Engineer: The target is a HicB family protein from Cyanophyceae: MLTYKGYTGNIEIDLDTGILFGRVLDIKDVITFQGQTVEEARQEFYNSIDDYLEFCEELGETPEQPLADQLTFQKTP

The starting binder is a nanobody: QVQLVESGGGLVQTGGSLRLSCAASGRTSSLNVMGWFRQAPGKEREFVSSIYWFGGDTFYANSVKGRFTISRDNAKNTVYLQMNSLKAEDTAVYYCAANSFFRGEPVDDGRWRYWGQGTQVTVSS

How does it sit on the target?

Analyst: It has no reliable predicted placement. Every structure here is modelled, and every verdict on binding is a prediction from that model, not a measurement. Residues are numbered sequentially along each chain, not by an antibody scheme.

Engineer: What does S30T/S100V/F102V do?

Analyst: It is predicted to be helpful and becomes the best design so far. The binder now takes a defined position. In CDR1, Thr30 rests against target Asn47 and Ser48 and hydrogen-bonds to Asp51. In CDR3, Val100 lies against target Asp51 and Phe55, while Val102 forms a backbone-to-backbone hydrogen bond with target Val30. Small branched side chains may suit the helix surface, but no single replacement can take the credit.

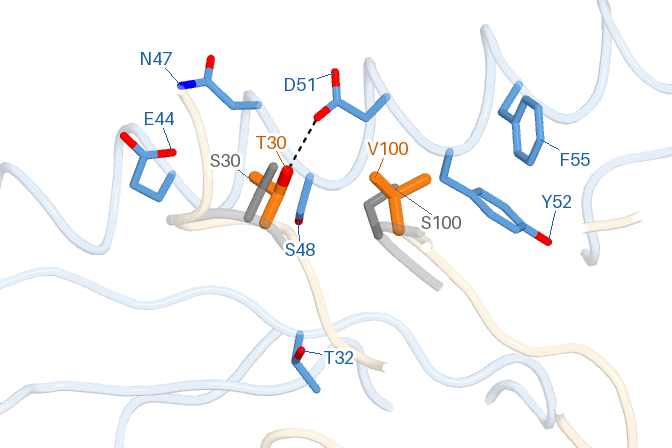
S30T and S100V near target Asn47, Asp51 and Phe55, with old side chains gray, new ones orange and target residues blue. Each close-up shows one of several predicted models, with close polar atoms joined by dashes; the text goes by what most predictions agree on, which may be fewer bonds.

Engineer: With those kept, what about R27L/S29G/V100D?

Analyst: That variant is predicted to be harmful. Leu27 makes no lasting contact, and Gly29 loses the serine's hydrogen bond to target Glu44. Asp100 gives up target Phe55 and puts a negative charge beside Asp51, which probably repels it.

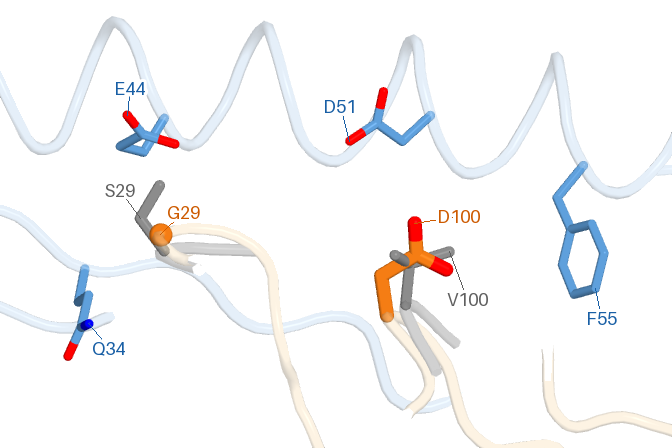
S29G and V100D with target Gln34, Glu44, Asp51 and Phe55.

Engineer: How does N32H/N99F fare?

Analyst: It is predicted to be very harmful, leaving no dependable pose. Binder Asn32 otherwise hydrogen-bonds to the backbone of target Val30, and binder Asn99 only grazes target Phe55. The larger rings may not fit, though there are no new contacts to check that against.

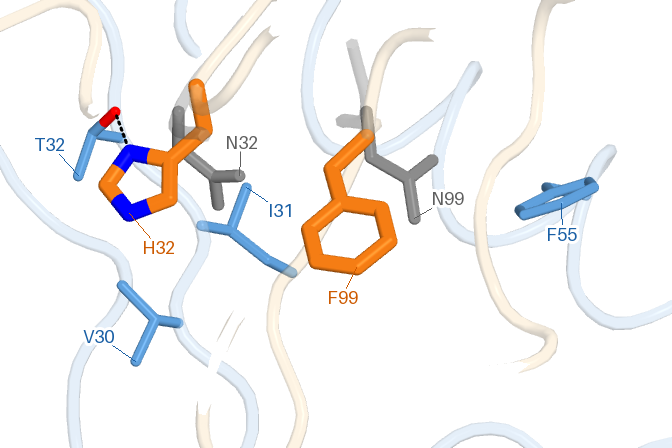
N32H and N99F with target Val30, Thr32 and Phe55.

Engineer: And Y52F/F101Q?

Analyst: The prediction is strongly harmful, and the placement becomes uncertain. In the best design so far, binder Tyr52 in CDR2 touches target Val30, and Phe101 nestles among target Asp29, Tyr52, Phe55, Cys56 and Leu59. A polar glutamine probably fills that largely hydrophobic pocket poorly.

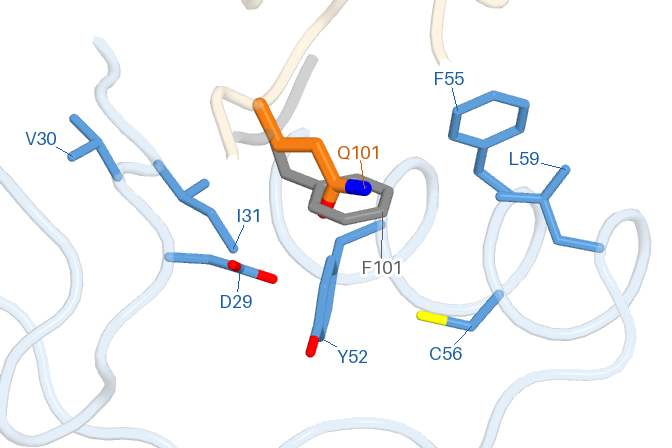
F101Q with target Tyr52, Phe55, Cys56 and Leu59.

Engineer: What happens with N99D/F101Y/R113W?

Analyst: This too is predicted to be very harmful, with no settled pose. Tryptophan cannot reproduce Arg113's salt bridges to target Glu54 and Glu58, Asp99 adds negative charge near an acidic helix, and Tyr101 adds a hydroxyl to the pocket-filling ring. Any of these could contribute.

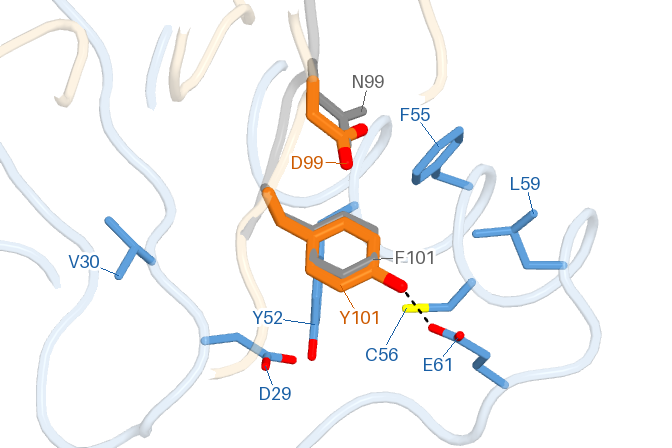
F101Y and N99D with target Asp29, Tyr52 and Phe55.

Engineer: What about R27P/T30G/F54Y?

Analyst: It comes out as severely harmful in the prediction, and the binder cannot be placed reliably. Glycine removes the Thr30 side chain that meets the target helix, and proline constrains CDR1. Binder Phe54, which lies against target Phe21, Thr32 and Gln34, gains a hydroxyl. Their effects cannot be separated.

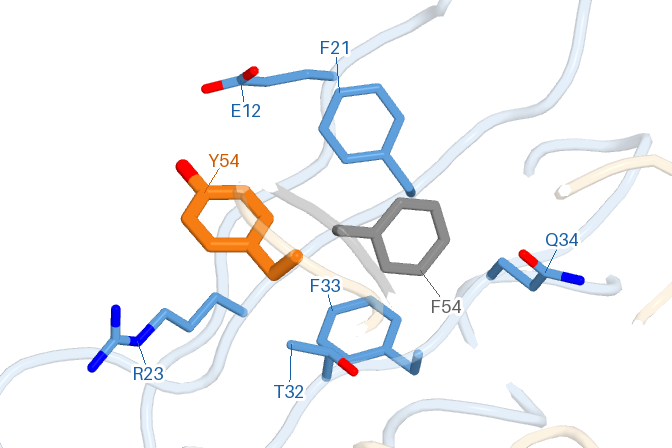
F54Y with target Phe21, Thr32 and Gln34.

Engineer: How does V100T/V102Y/R111Y compare?

Analyst: It is predicted to be harmful. Tyr102 keeps the backbone bond to target Val30 and adds packing there. However, the more polar Thr100 loses target Phe55, and Tyr111 trades a salt bridge with target Glu61 for a glancing touch on Phe55.

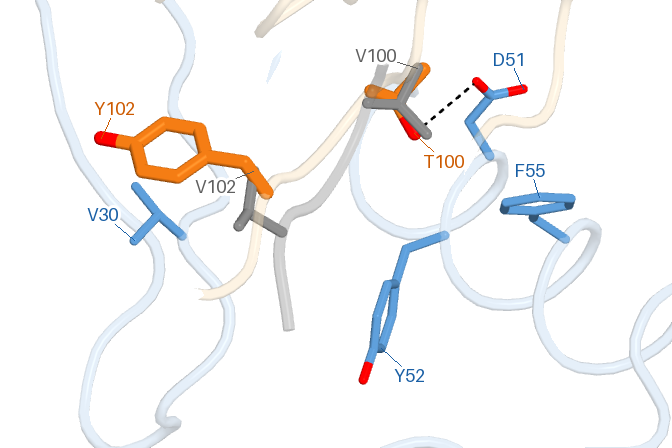
V100T and V102Y with target Val30, Asp51 and Phe55.

Engineer: What does Y52F/R103K do?

Analyst: The pair is predicted to be harmful. Binder Arg103 forms salt bridges with target Asp29 and Glu61 and hydrogen-bonds to target Tyr52 and the Thr62 backbone. Lysine keeps only Asp29, plausibly because its amine cannot span as many partners as arginine's broad guanidinium group. Binder Phe52 also loosens its contact with target Val30.

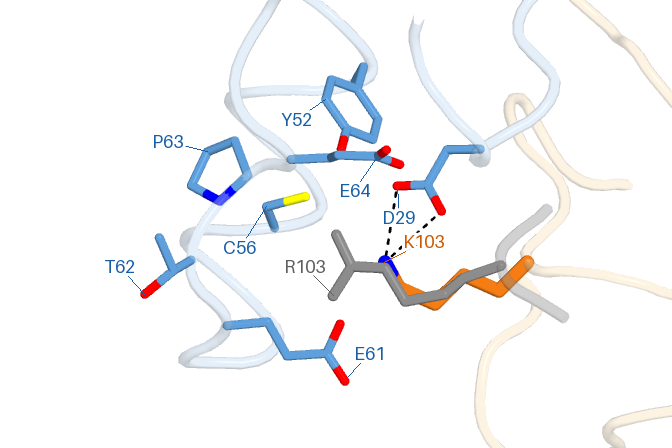
R103K with target Asp29, Tyr52, Glu61 and Thr62.

Engineer: And R27Y/F101Y?

Analyst: A harmful result is predicted. Tyr27 gains hydrogen bonds to target Glu44 and Asn47, and Tyr101 gains one to target Glu61. Yet Tyr101 loses target Leu59, and Val100 loses target Phe55. The new polar bonds may not repay the lost hydrophobic packing, but the contacts do not settle it.

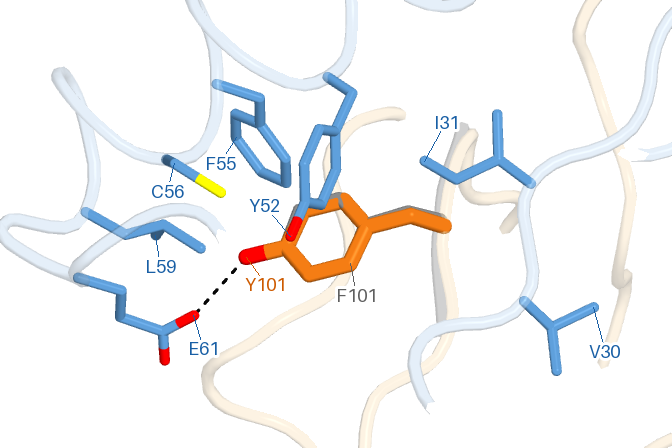
F101Y with target Tyr52, Phe55, Leu59 and Glu61.

Engineer: What comes of T30G/N32Q?

Analyst: It is predicted to be harmless but brings no gain, so it is not kept. The longer Gln32 lies along target Ile31 and Thr32, hydrogen-bonding to both the backbone and side chain of Thr32. Gly30 loses the hydrogen bond to target Asp51 and most of its helix contact. A gain and a loss may be cancelling.

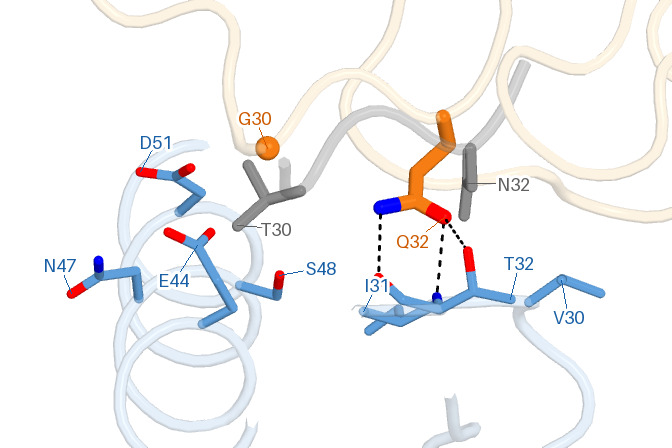
N32Q and T30G with target Ile31, Thr32, Ser48 and Asp51.

Engineer: How about F101L/R103K?

Analyst: This variant is predicted to be very harmful and has no trustworthy pose. Leucine is hydrophobic but lacks the broad ring that fills the target pocket. R103K retains a pose when paired with Y52F, which suggests that losing the ring adds to the damage.

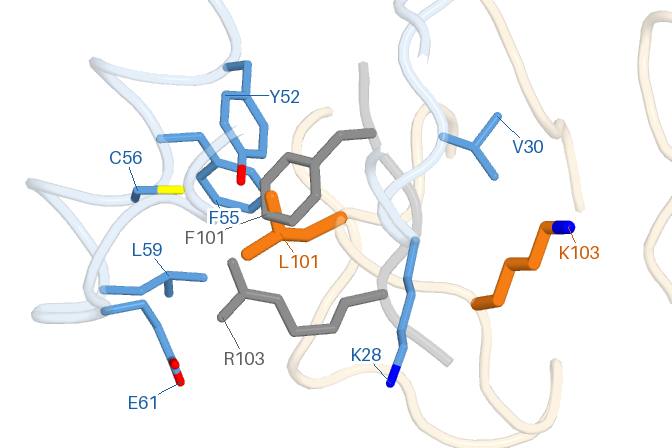
F101L and R103K with target Tyr52, Phe55, Leu59 and Glu61.

Engineer: What is the outcome for F54N/V100R/R113K?

Analyst: Strongly harmful, by prediction, and again without a clear placement. Asn54 removes an aromatic ring from the target's strands, Arg100 puts a long charged chain where a compact valine meets the helix, and Lys113 alters the partner of target Glu54 and Glu58. The blame cannot be assigned to one.

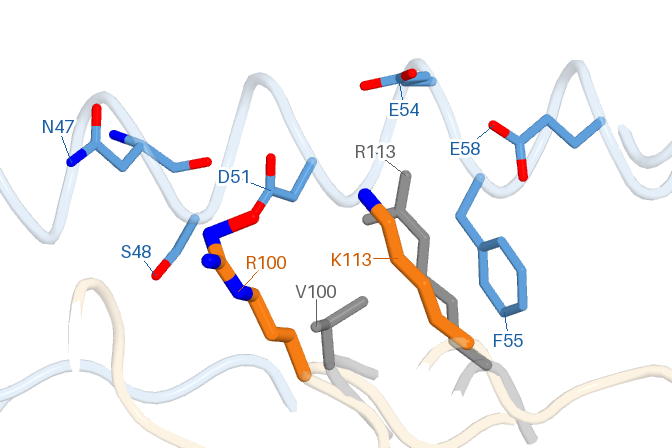
V100R and R113K with target Asp51, Glu54, Phe55 and Glu58.

Engineer: What about N32Q/G110K?

Analyst: It is predicted to be helpful, and both replacements join the best design so far. Gln32 exchanges asparagine's bond to target Val30 for hydrogen bonds to target Thr32 and packing on Ile31. Binder Phe101 also reaches Ile31, although Ser29 loses its backbone bond to target Gln34 and Phe54 leaves target Phe21. Lys110 has no stable partner, but its charge may suit this acidic surface. Compared with T30G/N32Q, this variant both retains Thr30 and adds Lys110, so either could explain the difference.

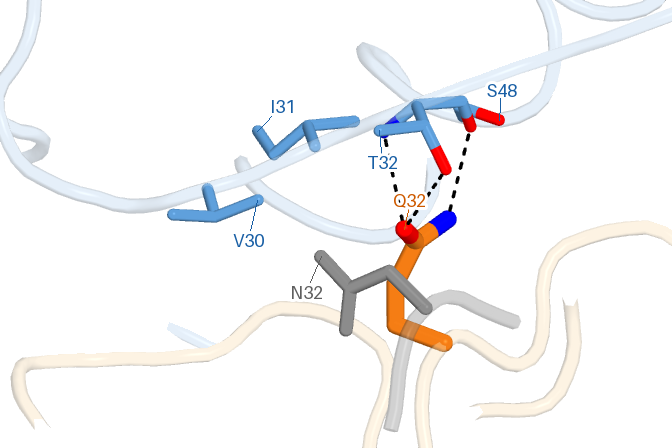
N32Q with target Val30, Ile31 and Thr32.

Engineer: From there, what does T30G/R111Y do?

Analyst: The combination is predicted to be harmful. Tyr111 touches target Leu59 and hydrogen-bonds to Glu61, while Lys110 takes over the salt bridge to that glutamate. Gly30, however, gives up threonine's packing on target Asn47, Ser48 and Asp51 and its hydrogen bond to Asp51, which seems the likelier cost.

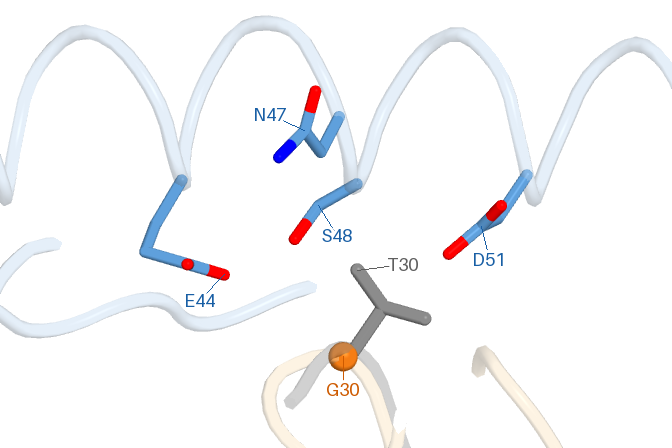
T30G with target Asn47, Ser48 and Asp51.

Engineer: And R111Y/W112Y?

Analyst: This one is predicted to be helpful and becomes the best design so far. Tyr111 lies against target Leu59 and Glu61 and hydrogen-bonds to the latter, while Lys110 supplies the salt bridge in place of Arg111. That handover may be why tyrosine suits this design, since the V100T/V102Y/R111Y variant has no lysine there. Target Phe55 now meets binder Asn99 instead of Val100. Tyr112 only brushes Phe55, as tryptophan does, so its share is unclear.

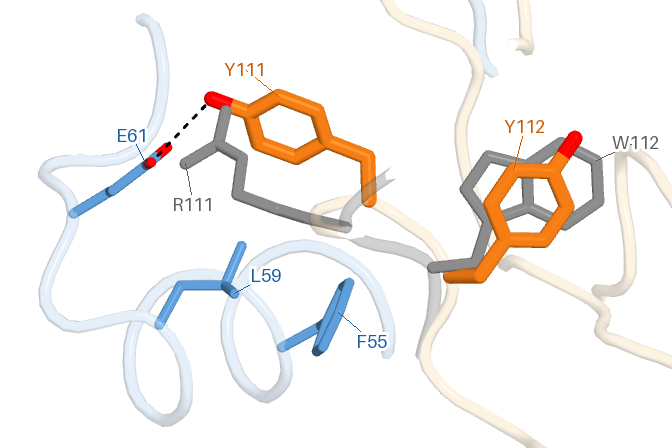
R111Y and W112Y with target Phe55, Leu59 and Glu61.

Engineer: How does F54S/R103T fare on that background?

Analyst: It is predicted to be very harmful. Ser54 loses the ring's contact with target Gln34. The short, neutral Thr103 hydrogen-bonds to target Asp29 but cannot form salt bridges with Asp29 and Glu61. CDR1 also loses some of its helix contacts.

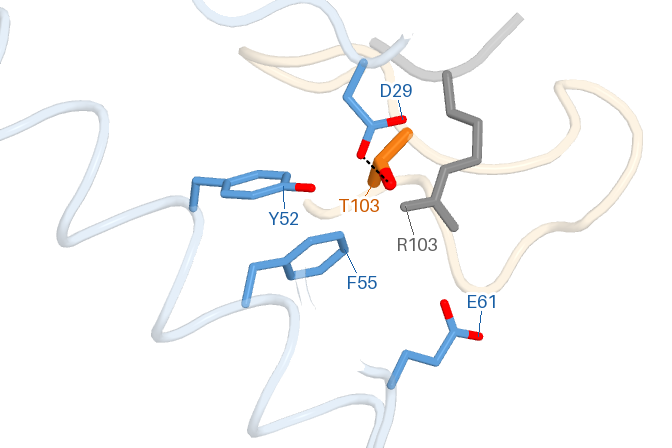
R103T with target Asp29, Phe55 and Glu61.

Engineer: What happens with V102P/R113Y?

Analyst: The prediction is severely harmful, with no convincing pose. Proline lacks a backbone amide hydrogen and restricts the loop, so it may disrupt the pairing with target Val30. Tyr113 also removes the charge that engages target Glu54 and Glu58.

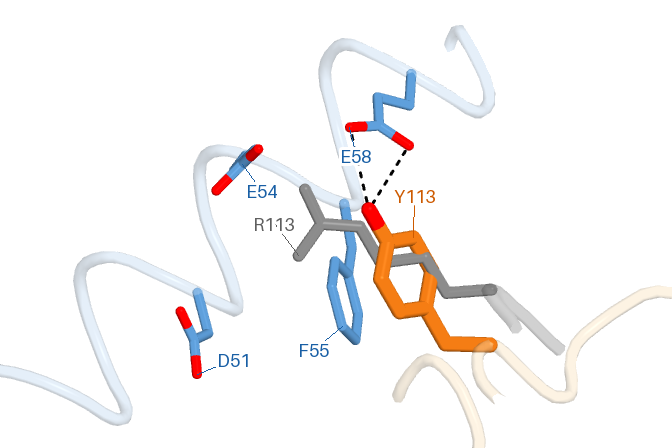
R113Y with target Glu54, Phe55 and Glu58.

Engineer: And V102I/R113P?

Analyst: That is also predicted to be very harmful, though a pose remains. Ile102 preserves the backbone bond to target Val30 and adds packing. Pro113 still touches target Phe55 but loses the salt bridges to Glu54 and Glu58. The missing charge, or proline's effect on the loop, is the more probable cause.

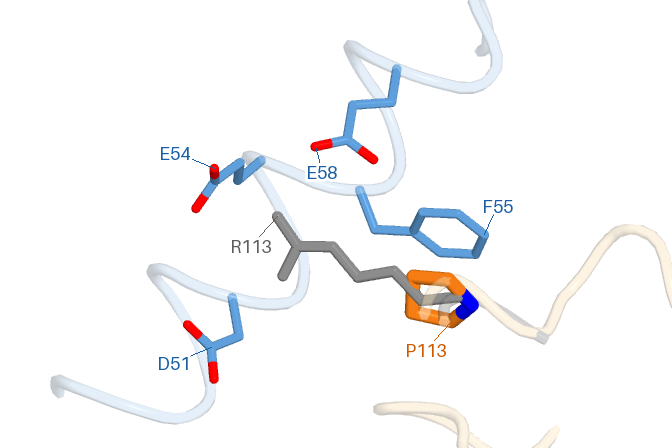
R113P with target Glu54, Phe55 and Glu58.

Engineer: What does N99G/R113K do?

Analyst: It is predicted to be harmless, with essentially no change, and is not carried forward. Lys113 maintains the salt bridges to target Glu54 and Glu58, suggesting that either positive side chain can serve here. Gly99 loses target Phe55, but binder Val100 regains it.

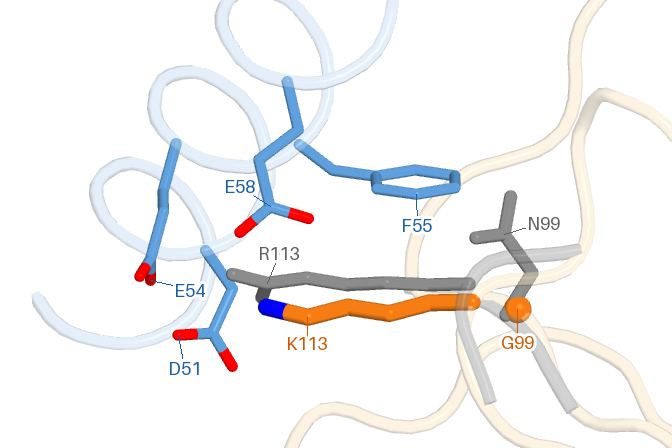
R113K and N99G with target Glu54, Phe55 and Glu58.

Engineer: Which design is best overall?

Analyst: The one carrying S30T/N32Q/S100V/F102V/G110K/R111Y/W112Y: QVQLVESGGGLVQTGGSLRLSCAASGRTSTLQVMGWFRQAPGKEREFVSSIYWFGGDTFYANSVKGRFTISRDNAKNTVYLQMNSLKAEDTAVYYCAANVFVRGEPVDDKYYRYWGQGTQVTVSS

It is predicted to bind far better than the start, with a confidently modelled interface.

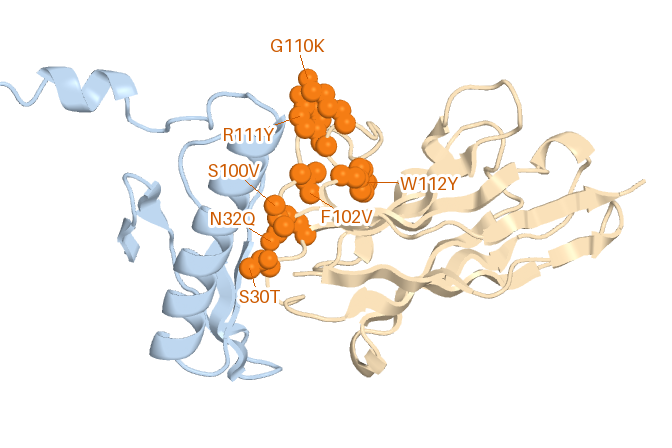
The whole final complex, with the target pale blue, the binder pale orange and side chains that differ from the start as orange spheres.

Engineer: So what does this target want from a binder?

Analyst: The predictions favor a hydrophobic center flanked by positive charge, though the replacements come in groups and individual roles are inferred. Binder Phe101 fills the pocket by target Ile31, Tyr52 and Phe55. Around it, Arg103 pairs with target Asp29 and Glu61, arginine or lysine at 113 with target Glu54 and Glu58, and Lys110 with target Glu61, beside Tyr111.

Along the target's strands, they favor the binder's Val102 for backbone pairing, Gln32 for hydrogen bonds and Phe54 for packing. Against the helix, they favor compact Thr30 and Val100. They disfavor variants that replace Phe101 or Arg103, even conservatively, remove the charge at 113, put a charged side chain at 100, or bring proline into the contacting loops.